# Designing a minibinder against a plastid lipid-associated protein from Guillardia theta

## The target and its site

The target is a plastid lipid-associated protein/fibrillin conserved domain-containing protein from the alga Guillardia theta; the sequence shown may be one domain of it. Proteins of this family are known for associating with lipid structures inside plastids. Every structure and every statement about binding here comes from computation, not from experiment.

Target sequence: MRSAKESKEKLLDVILKGDEQSPSYLQDITSAIQELSASKCKFDSQTADGEWQLVFQQDSSDSPALQKFTRATEDSGKTFANFDVKEGVFYNKASVLSGVADLQATVKFDTVPGKEERISCDITDARVTIANFLTIPLPLRVKGGWLDFLYLDKDLRVTRGNRGGIFVHVRPIIPAMAIVFLQQLLADSSRLT

The binder is a minibinder, a short loop followed by two helices.

Starting binder sequence: MEINFDFDKMSDEEVEEIFEEIAEGFEEFLKNQGVSDEEALEKAKELKKKLLDYYKKMKKIKQ

This is the structural model for those sequences.
Amino acid sequence: MRSAKESKEKLLDVILKGDEQSPSYLQDITSAIQELSASKCKFDSQTADGEWQLVFQQDSSDSPALQKFTRATEDSGKTFANFDVKEGVFYNKASVLSGVADLQATVKFDTVPGKEERISCDITDARVTIANFLTIPLPLRVKGGWLDFLYLDKDLRVTRGNRGGIFVHVRPIIPAMAIVFLQQLLADSSRLT
Amino acid sequence: MEINFDFDKMSDEEVEEIFEEIAEGFEEFLKNQGVSDEEALEKAKELKKKLLDYYKKMKKIKQ
């Protein structure tokens, strides 16, 4: 049995440096996640605060042939979640078509009584920014979402969403926080009416 | 791909295809956040419609 520290190191090594074509790639990731989640995780807002970068995602599927995963080094280096625990929200951001469209959703979160690993996640807004200047608001309110934290420390989080997907985030490898902050600042300053 | 500055260089069909790809990406983005398939598709269709409406408006201004 590997220690939690060893399982974390293995997980990140496989995700960031491993060979996706290796037959053991997904098995090693899944095994490390199972080991990390063996102890019941407690959500801690101070630990979760700030920006996170998605480095691995595994979708839930009824068919193994349809199961998908995403590695950060190919397309998701532009996918981020930014927690603002003071305001009780987080912002999910992603890019489509190599940055032609930037997607953002605002999520209100709260703790769930009786489930220390879970936060409730209600989407309160979404928007799409095209070519870094045109913003299309898409009012979206979706209640009933949740995330379970399978593992959480200062520089790694592993979560399972209400649709069964598994998500692995680390602190940003690329300085995308400055870009996100500037975009939010410009959007706020453009509200003249 | 450049949507807003290159519409003179693109056919309406090419622009629609780009907006469809953006809408499909948005649909997957919402699903990854736990949104149901039905709601994600509905919002993706709304996005595509808004993008096309904006495109038509920009063509009129260009004239």

The site is largely greasy. Strand residues V96, V100, A101, L103, V128, I130 and I136 of the target form much of it, with L97, P139 and L140 in nearby loops. Polar and charged groups interrupt this surface, notably Q57, N92 and R163.

In the starting model, binder helix 1 lays I22, F26 and F29 over the hydrophobic strands, while N32 and Q33 hydrogen-bond to target Q57 and N92. Helix 2 adds L47, K50 and L51 near target I136, and D37 forms a salt bridge with target R163. This design is the first running best.

## Step 1: I22V + K31R

Both mutations lie in helix 1. I22 packs against target L97, A101 and I130, whereas K31 only grazes target R163. When I22V + K31R is introduced, the complex with the target is predicted to be no different, and the running best stays as it was. V22 keeps only A101, and R31 still makes slight contact with R163. Valine and isoleucine are both hydrophobic, which may be why the shorter side chain is tolerated.

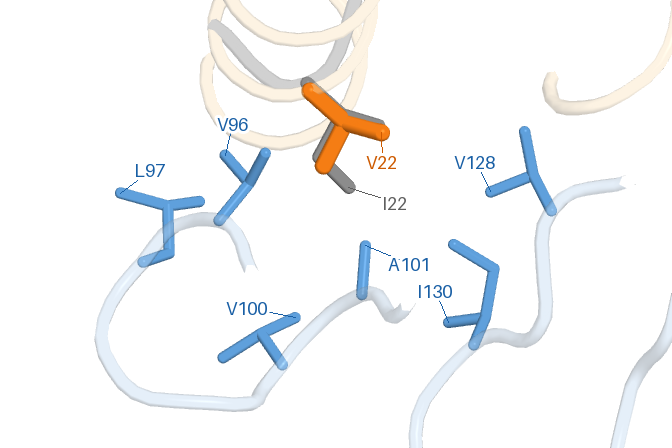
Close-up of I22V near target L97, A101 and I130, with the old side chain gray, the new one orange and the target's residues blue. In every panel, a dashed line is a polar contact in that particular model; a bond that most other predictions lack is treated as absent in the text.

## Step 2: I18R + F29H + Q33F + K50Y

In helix 1, I18 sits loosely by target L97, F29 covers a broad patch from N92 to A105, and Q33 hydrogen-bonds to N92. In helix 2, the K50 side chain packs on I136 and hydrogen-bonds to the backbone of P137. Together, these mutations within the binding region are predicted to disfavor binding strongly, and none is kept. The model finds no dependable placement, so new contacts cannot be read. One possible contributor is histidine, more polar than phenylalanine, on a mostly greasy patch.

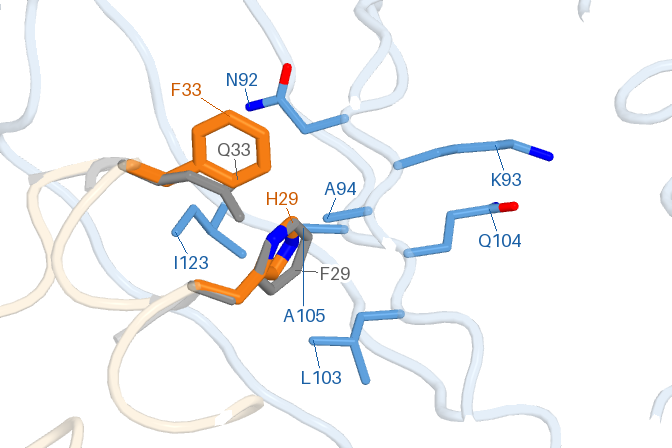
Close-up of F29H and Q33F near target N92, L103 and I123, with the variant laid onto the earlier design's pose.

## Step 3: F26W + K50F

F26, in the middle of helix 1, packs on target L103, A126, V128 and L138. K50 holds I136 and the backbone of P137. Think of F26W + K50F as a predicted downgrade to binding; the running best is unchanged. W26 retains its predecessor's contacts and F50 still packs on I136, but the hydrogen bond to P137 is gone. Nearby, I22 loses L97 and K43 loses its hydrogen bond to the backbone of P139. Tryptophan's extra bulk may disturb a spot that phenylalanine already fills.

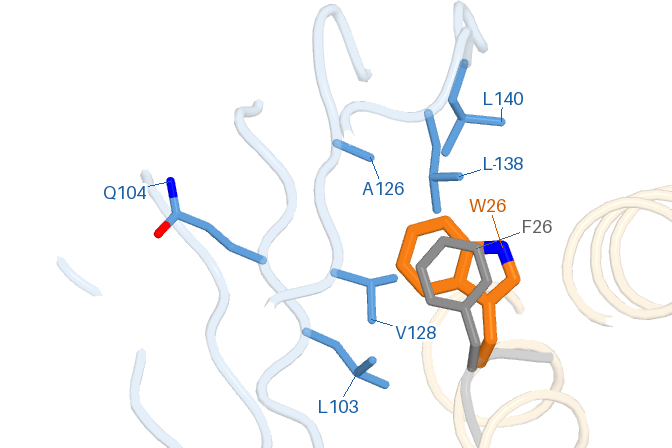
Close-up of F26W near target L103, A126, V128 and L138.

## Step 4: I3V + F5Y + K43R

I3, in the opening loop, packs on target V100, while F5 has no steady partner. K43, in helix 2, packs on L140, and its side chain hydrogen-bonds to the backbone of P139. With this variant on the binder, predicted affinity is decreased relative to the running best, which stands. V3 nearly loses touch with V100 as Y5 takes up packing there, and R43 keeps L140 without the hydrogen bond. These exchanges do not show which mutation does the harm.

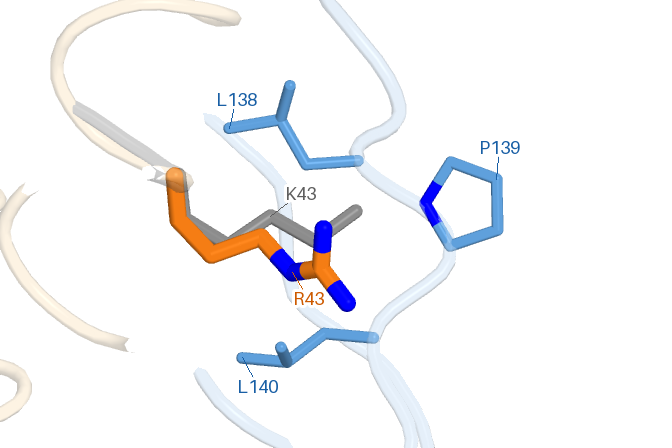
Close-up of K43R near target L138, P139 and L140.

## Step 5: F26W + F29D + K31R + K50W

All four positions have appeared before: F26 and F29 pack on the hydrophobic strands, K31 lies near target R163, and K50 reaches I136 and P137. In terms of binding the target, this set presumably makes the binder far inferior to the running best, so it is dropped. Again no reliable pose emerges. F29D places a negative charge where an aromatic ring had greasy neighbors, a plausible part of the problem, though the set cannot isolate it.

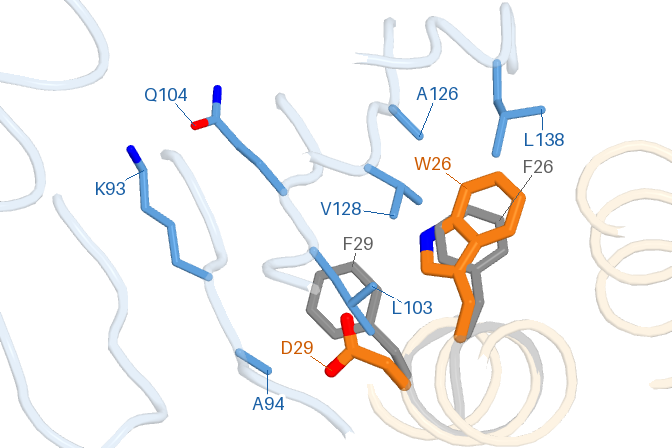
Close-up of F29D and F26W near target A94, L103, A126 and V128, with the variant laid onto the earlier design's pose.

## Step 6: I3L + N32S

I3 packs on target V100; N32, late in helix 1, hydrogen-bonds to Q57. When I3L + N32S is introduced, the modelled complex is no different, and the running best remains. L3 shifts its packing to S98, while S32 sits only loosely by Q57 and F167. Leucine is as greasy as isoleucine and similar in size, which may help the loop accept the exchange.

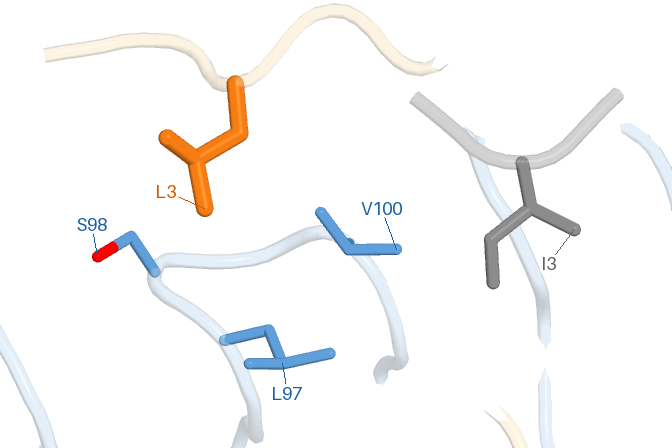
Close-up of I3L near target L97, S98 and V100, with the old binder laid onto the new pose.

## Step 7: I22V + Q33F + L51M

I22 covers target L97, A101 and I130, Q33 hydrogen-bonds to N92, and L51 of helix 2 packs on I130 and I136. The combination within the binding region is predicted to disfavor binding and is not carried forward. V22 keeps A101, M51 keeps I130, and F33 lies against N92 without a hydrogen bond, while Y54 gains packing on F133. Phenylalanine's side chain cannot hydrogen-bond as glutamine's does, which may leave N92 poorly satisfied.

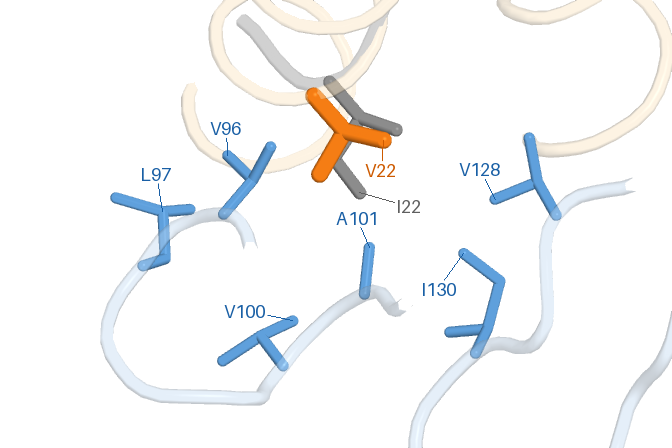
Close-up of I22V near target L97, A101 and I130.

## Step 8: N4M + Q33F

N4, in the opening loop, has no steady target contact; Q33 packs on target N92 and hydrogen-bonds to it. Think of N4M + Q33F as a severe predicted downgrade to binding, leaving the running best in place. M4 still touches nothing steadily. F33 packs on N92, V107 and I123, so it gains greasy neighbors yet loses the hydrogen bond. That lost polar pairing is the likelier cause, although N4M is not tested alone.

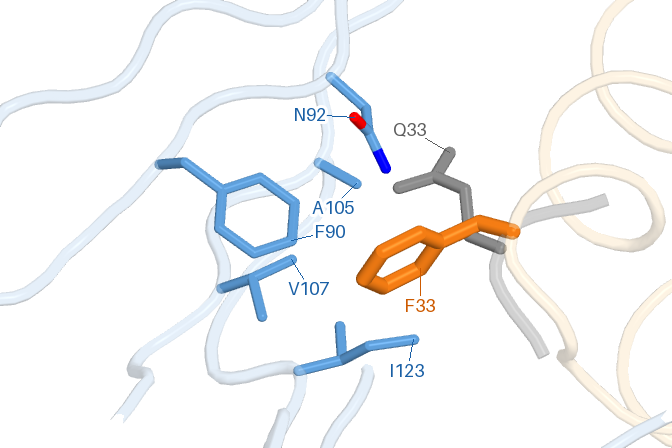
Close-up of Q33F near target N92, V107 and I123.

## Step 9: F5L + Q33R

F5 still lacks a steady partner in the running best, and Q33 holds its hydrogen bond to target N92. With F5L + Q33R on the binder, predicted affinity is decreased relative to the running best, and neither mutation is kept. L5 also finds no steady contact. R33 packs on N92, but no hydrogen bond appears. Arginine is longer than glutamine and charged, so it may suit this spot less well.

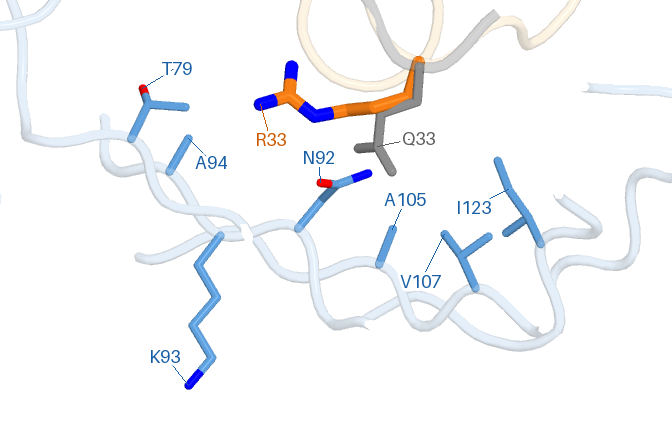
Close-up of Q33R near target N92, A105, V107 and I123.

## Step 10: E21L + F29I + G34Y + K43Y

E21 packs on target L97 from helix 1, and F29 spans N92 to A105. G34, between the helices, skims N162 and R163, while K43 contacts P139 and L140. In terms of binding the target, this set presumably makes the binder far inferior to the running best, which is retained. No trustworthy pose is available to show why. Isoleucine lacks phenylalanine's flat aromatic ring and may cover the F29 patch less fully, but three other mutations accompany it.

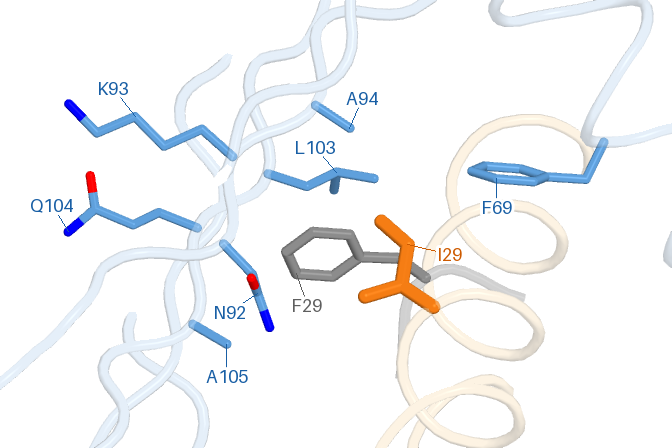
Close-up of F29I near target N92, A94, L103 and A105.

## Step 11: L51M + M58K

L51 packs on target I130 and I136; M58, near the end of helix 2, has no steady contact. When L51M + M58K is introduced, the complex with the target is predicted to be tighter, and both mutations enter the new running best. M51 keeps I130 but not I136, K58 still lacks a steady partner, and N32 gains packing on F167. These small changes do not really explain the gain.

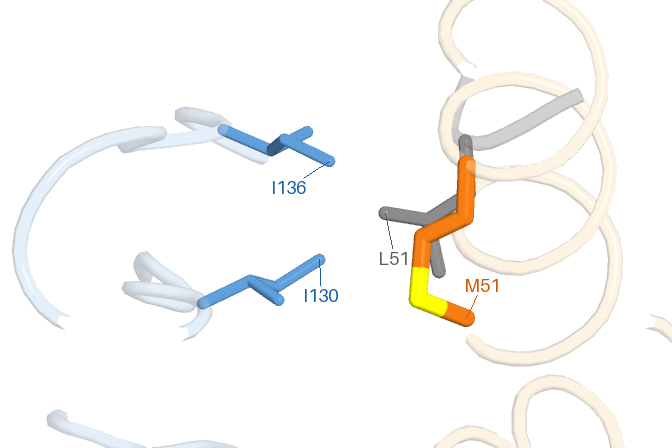
Close-up of L51M near target I130 and I136.

## Step 12: F7P + N32D

F7, in the opening loop, has no steady contact. N32 hydrogen-bonds to target Q57 and now also packs on F167. F7P + N32D is predicted to favor binding, so both mutations join the running best. D32 keeps the hydrogen bond to Q57 despite lying near the like-charged D59. P7 makes no steady contact itself, but F5 now packs on I130. Proline stiffens a chain, which may help settle this loop; the separate shares of the two mutations remain unknown.

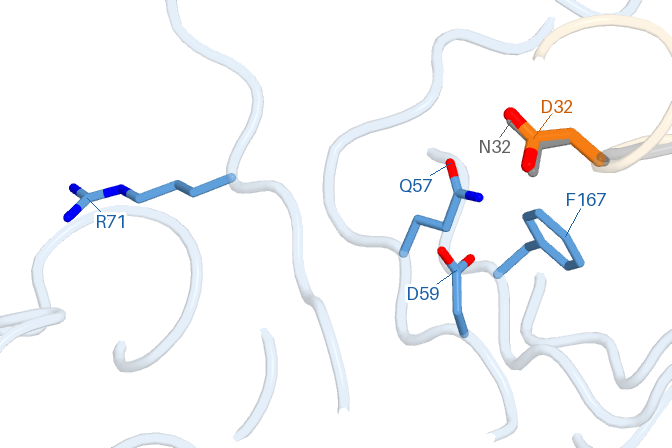
Close-up of N32D near target Q57, D59 and F167.

## Step 13: E21M + Q33N

E21 packs on target L97, and Q33 still hydrogen-bonds to N92. Think of E21M + Q33N as a neutral pair for predicted binding; the running best keeps E21 and Q33. M21 stays on L97, N33 preserves the hydrogen bond to N92, and E28 gains a salt bridge with target K68. Asparagine carries the same amide group as glutamine, which plausibly explains why this exchange is tolerated.

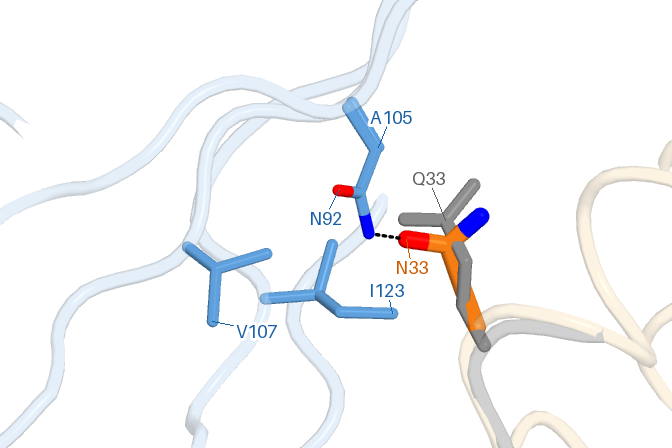
Close-up of Q33N near target N92, A105, V107 and I123.

## Step 14: V35A + K43G + Y54G

V35, in the loop between helices, packs on target V142, and its backbone hydrogen-bonds to R163. K43 contacts L140 and the backbone of P139, and Y54 packs on L134. With this variant on the binder, predicted affinity is increased relative to the running best, and all three mutations are carried forward. A35 keeps the backbone hydrogen bond, while G43 and G54 only skim L140 and L134. Elsewhere, F19 reaches I130, F26 reaches L140 and K31 packs on R163. Smaller side chains may let the helices settle closer, though the set does not separate their effects.

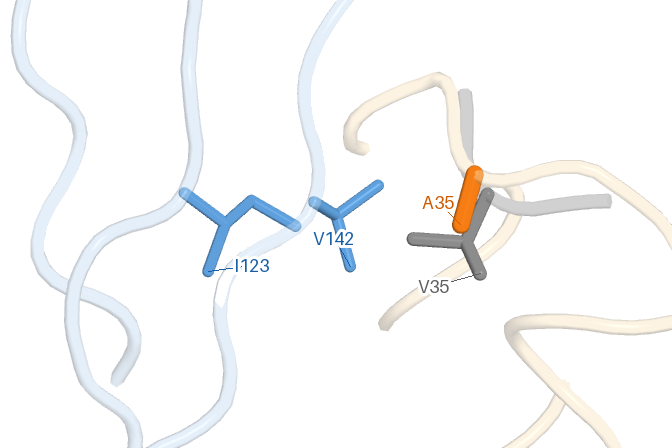
Close-up of V35A near target I123 and V142.

## Step 15: N4K + E21L + I22V + G25V

N4 has no steady contact. In helix 1, E21 packs on target L97, I22 on A101 and I130, and G25 only skims V96 and L103. In terms of binding the target, the four mutations presumably make the binder superior to the running best, and all are kept. L21 packs on F69 and L97, V22 on L97, A101 and I130, and V25 on F69, V96 and L97; K4 remains without a steady partner. The I3 backbone gains a hydrogen bond to S98. Added hydrophobic cover over F69 and L97 is a reasonable explanation.

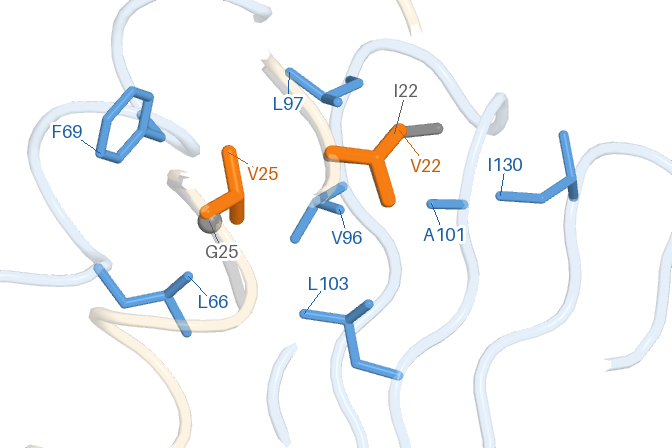
Close-up of I22V and G25V near target F69, V96, L97 and I130.

## Step 16: E2S + V25Y

E2, in the opening loop, lies loosely by target S98, and V25 packs on F69, V96 and L97. When E2S + V25Y is introduced, the predicted complex is no different, so the running best keeps E2 and V25. S2 remains loosely placed, and Y25 holds V96 and L97 but not F69. V22 also loses L97, and I3 loses its backbone hydrogen bond to S98. Tyrosine's ring can still cover greasy neighbors, which may offset these losses.

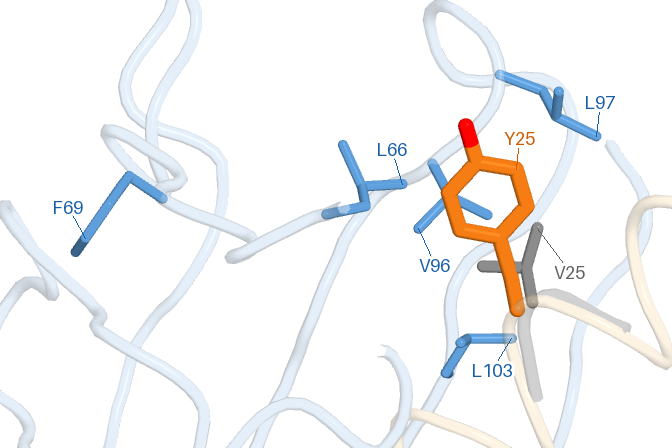
Close-up of V25Y near target F69, V96 and L97.

## Step 17: F5V + E28L

F5 now packs on target V100, I130 and F133, and E28 lies loosely near P64, A65, L66 and F69. F5V + E28L is predicted to disfavor binding, and neither mutation is kept. V5 touches V100 and A131 but gives up I130 and F133. L28 gains packing on L66, yet I3 loses its backbone hydrogen bond to S98. Valine is much smaller than phenylalanine and may leave part of this surface uncovered.

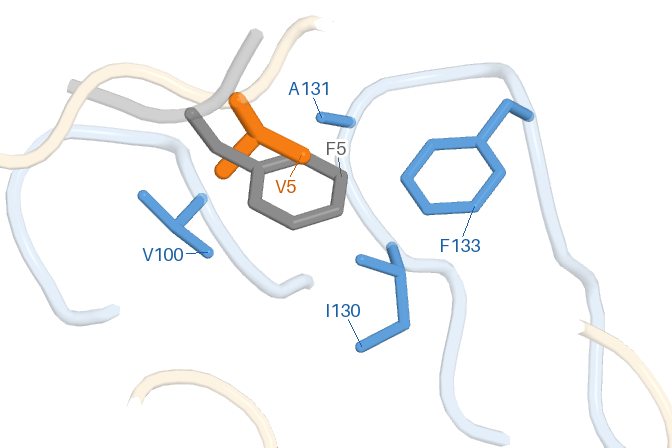
Close-up of F5V near target V100, I130, A131 and F133.

## Step 18: F5R + P7L

F5 covers target V100, I130 and F133, and P7 packs on F133. Think of F5R + P7L as a predicted downgrade to binding; the running best stands. R5 has no steady contact, while L7 stays on F133. I3 loses both its packing on L97 and its backbone hydrogen bond to S98. A charged arginine suits this greasy pocket poorly, a likely reason, though P7L may contribute.

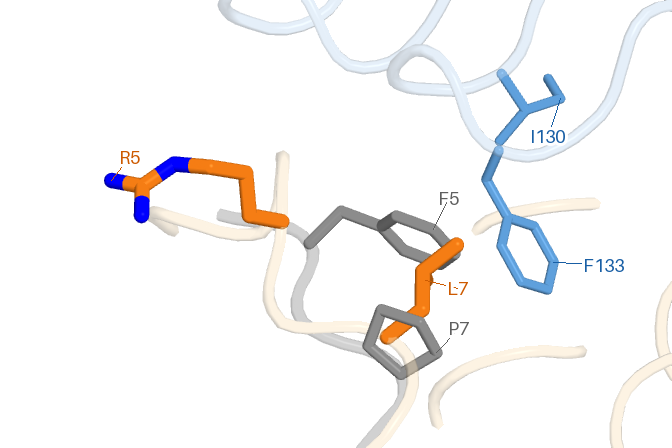
Close-up of F5R and P7L near target I130 and F133, with the old binder laid onto the new pose.

## The final design

The overall best is the design reached at step 15. It carries N4K, F7P, E21L, I22V, G25V, N32D, V35A, K43G, L51M, Y54G and M58K, and is predicted to bind far better than the starting design.

Final binder sequence: MEIKFDPDKMSDEEVEEIFELVAEVFEEFLKDQGASDEEALEGAKELKKKMLDGYKKKKKIKQ

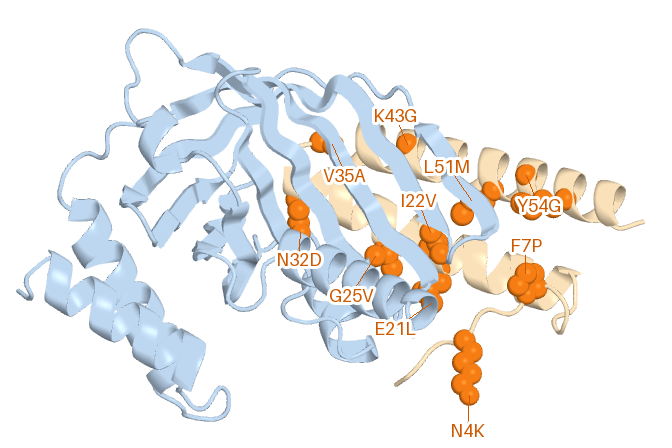
The whole final complex, with the target pale blue, the binder pale orange and the side chains that differ from the start as orange spheres.

## What this target wants from a binder

The predictions favor a greasy helix 1 face against the target's strands. Phenylalanine is the best choice seen at 26 and 29: every replacement there belongs to a losing set, although none is tested alone. Position 22 accepts valine, and hydrophobic residues at 21 and 25 can extend cover over target F69 and L97. In the opening loop, F5 becomes useful once it packs on I130 and F133, and a smaller or charged replacement then accompanies weaker predicted binding.

Polar positions need matching partners. Position 33 wants a side-chain amide for target N92: asparagine is tolerated, while every set with phenylalanine or arginine loses. Position 32 suits aspartate facing Q57, and D37, never varied, keeps its salt bridge with R163. Lysine at 50 can pair with the backbone of P137, and aromatic replacements there appear only in losing sets.

Small residues are acceptable at 35, 43 and 54, at least together. The main things to avoid are polar or charged groups on the F29 patch, extra bulk at 26, and trading the N92 hydrogen bond for greasy contact. Where mutations arrive together, these remain leads to test one at a time.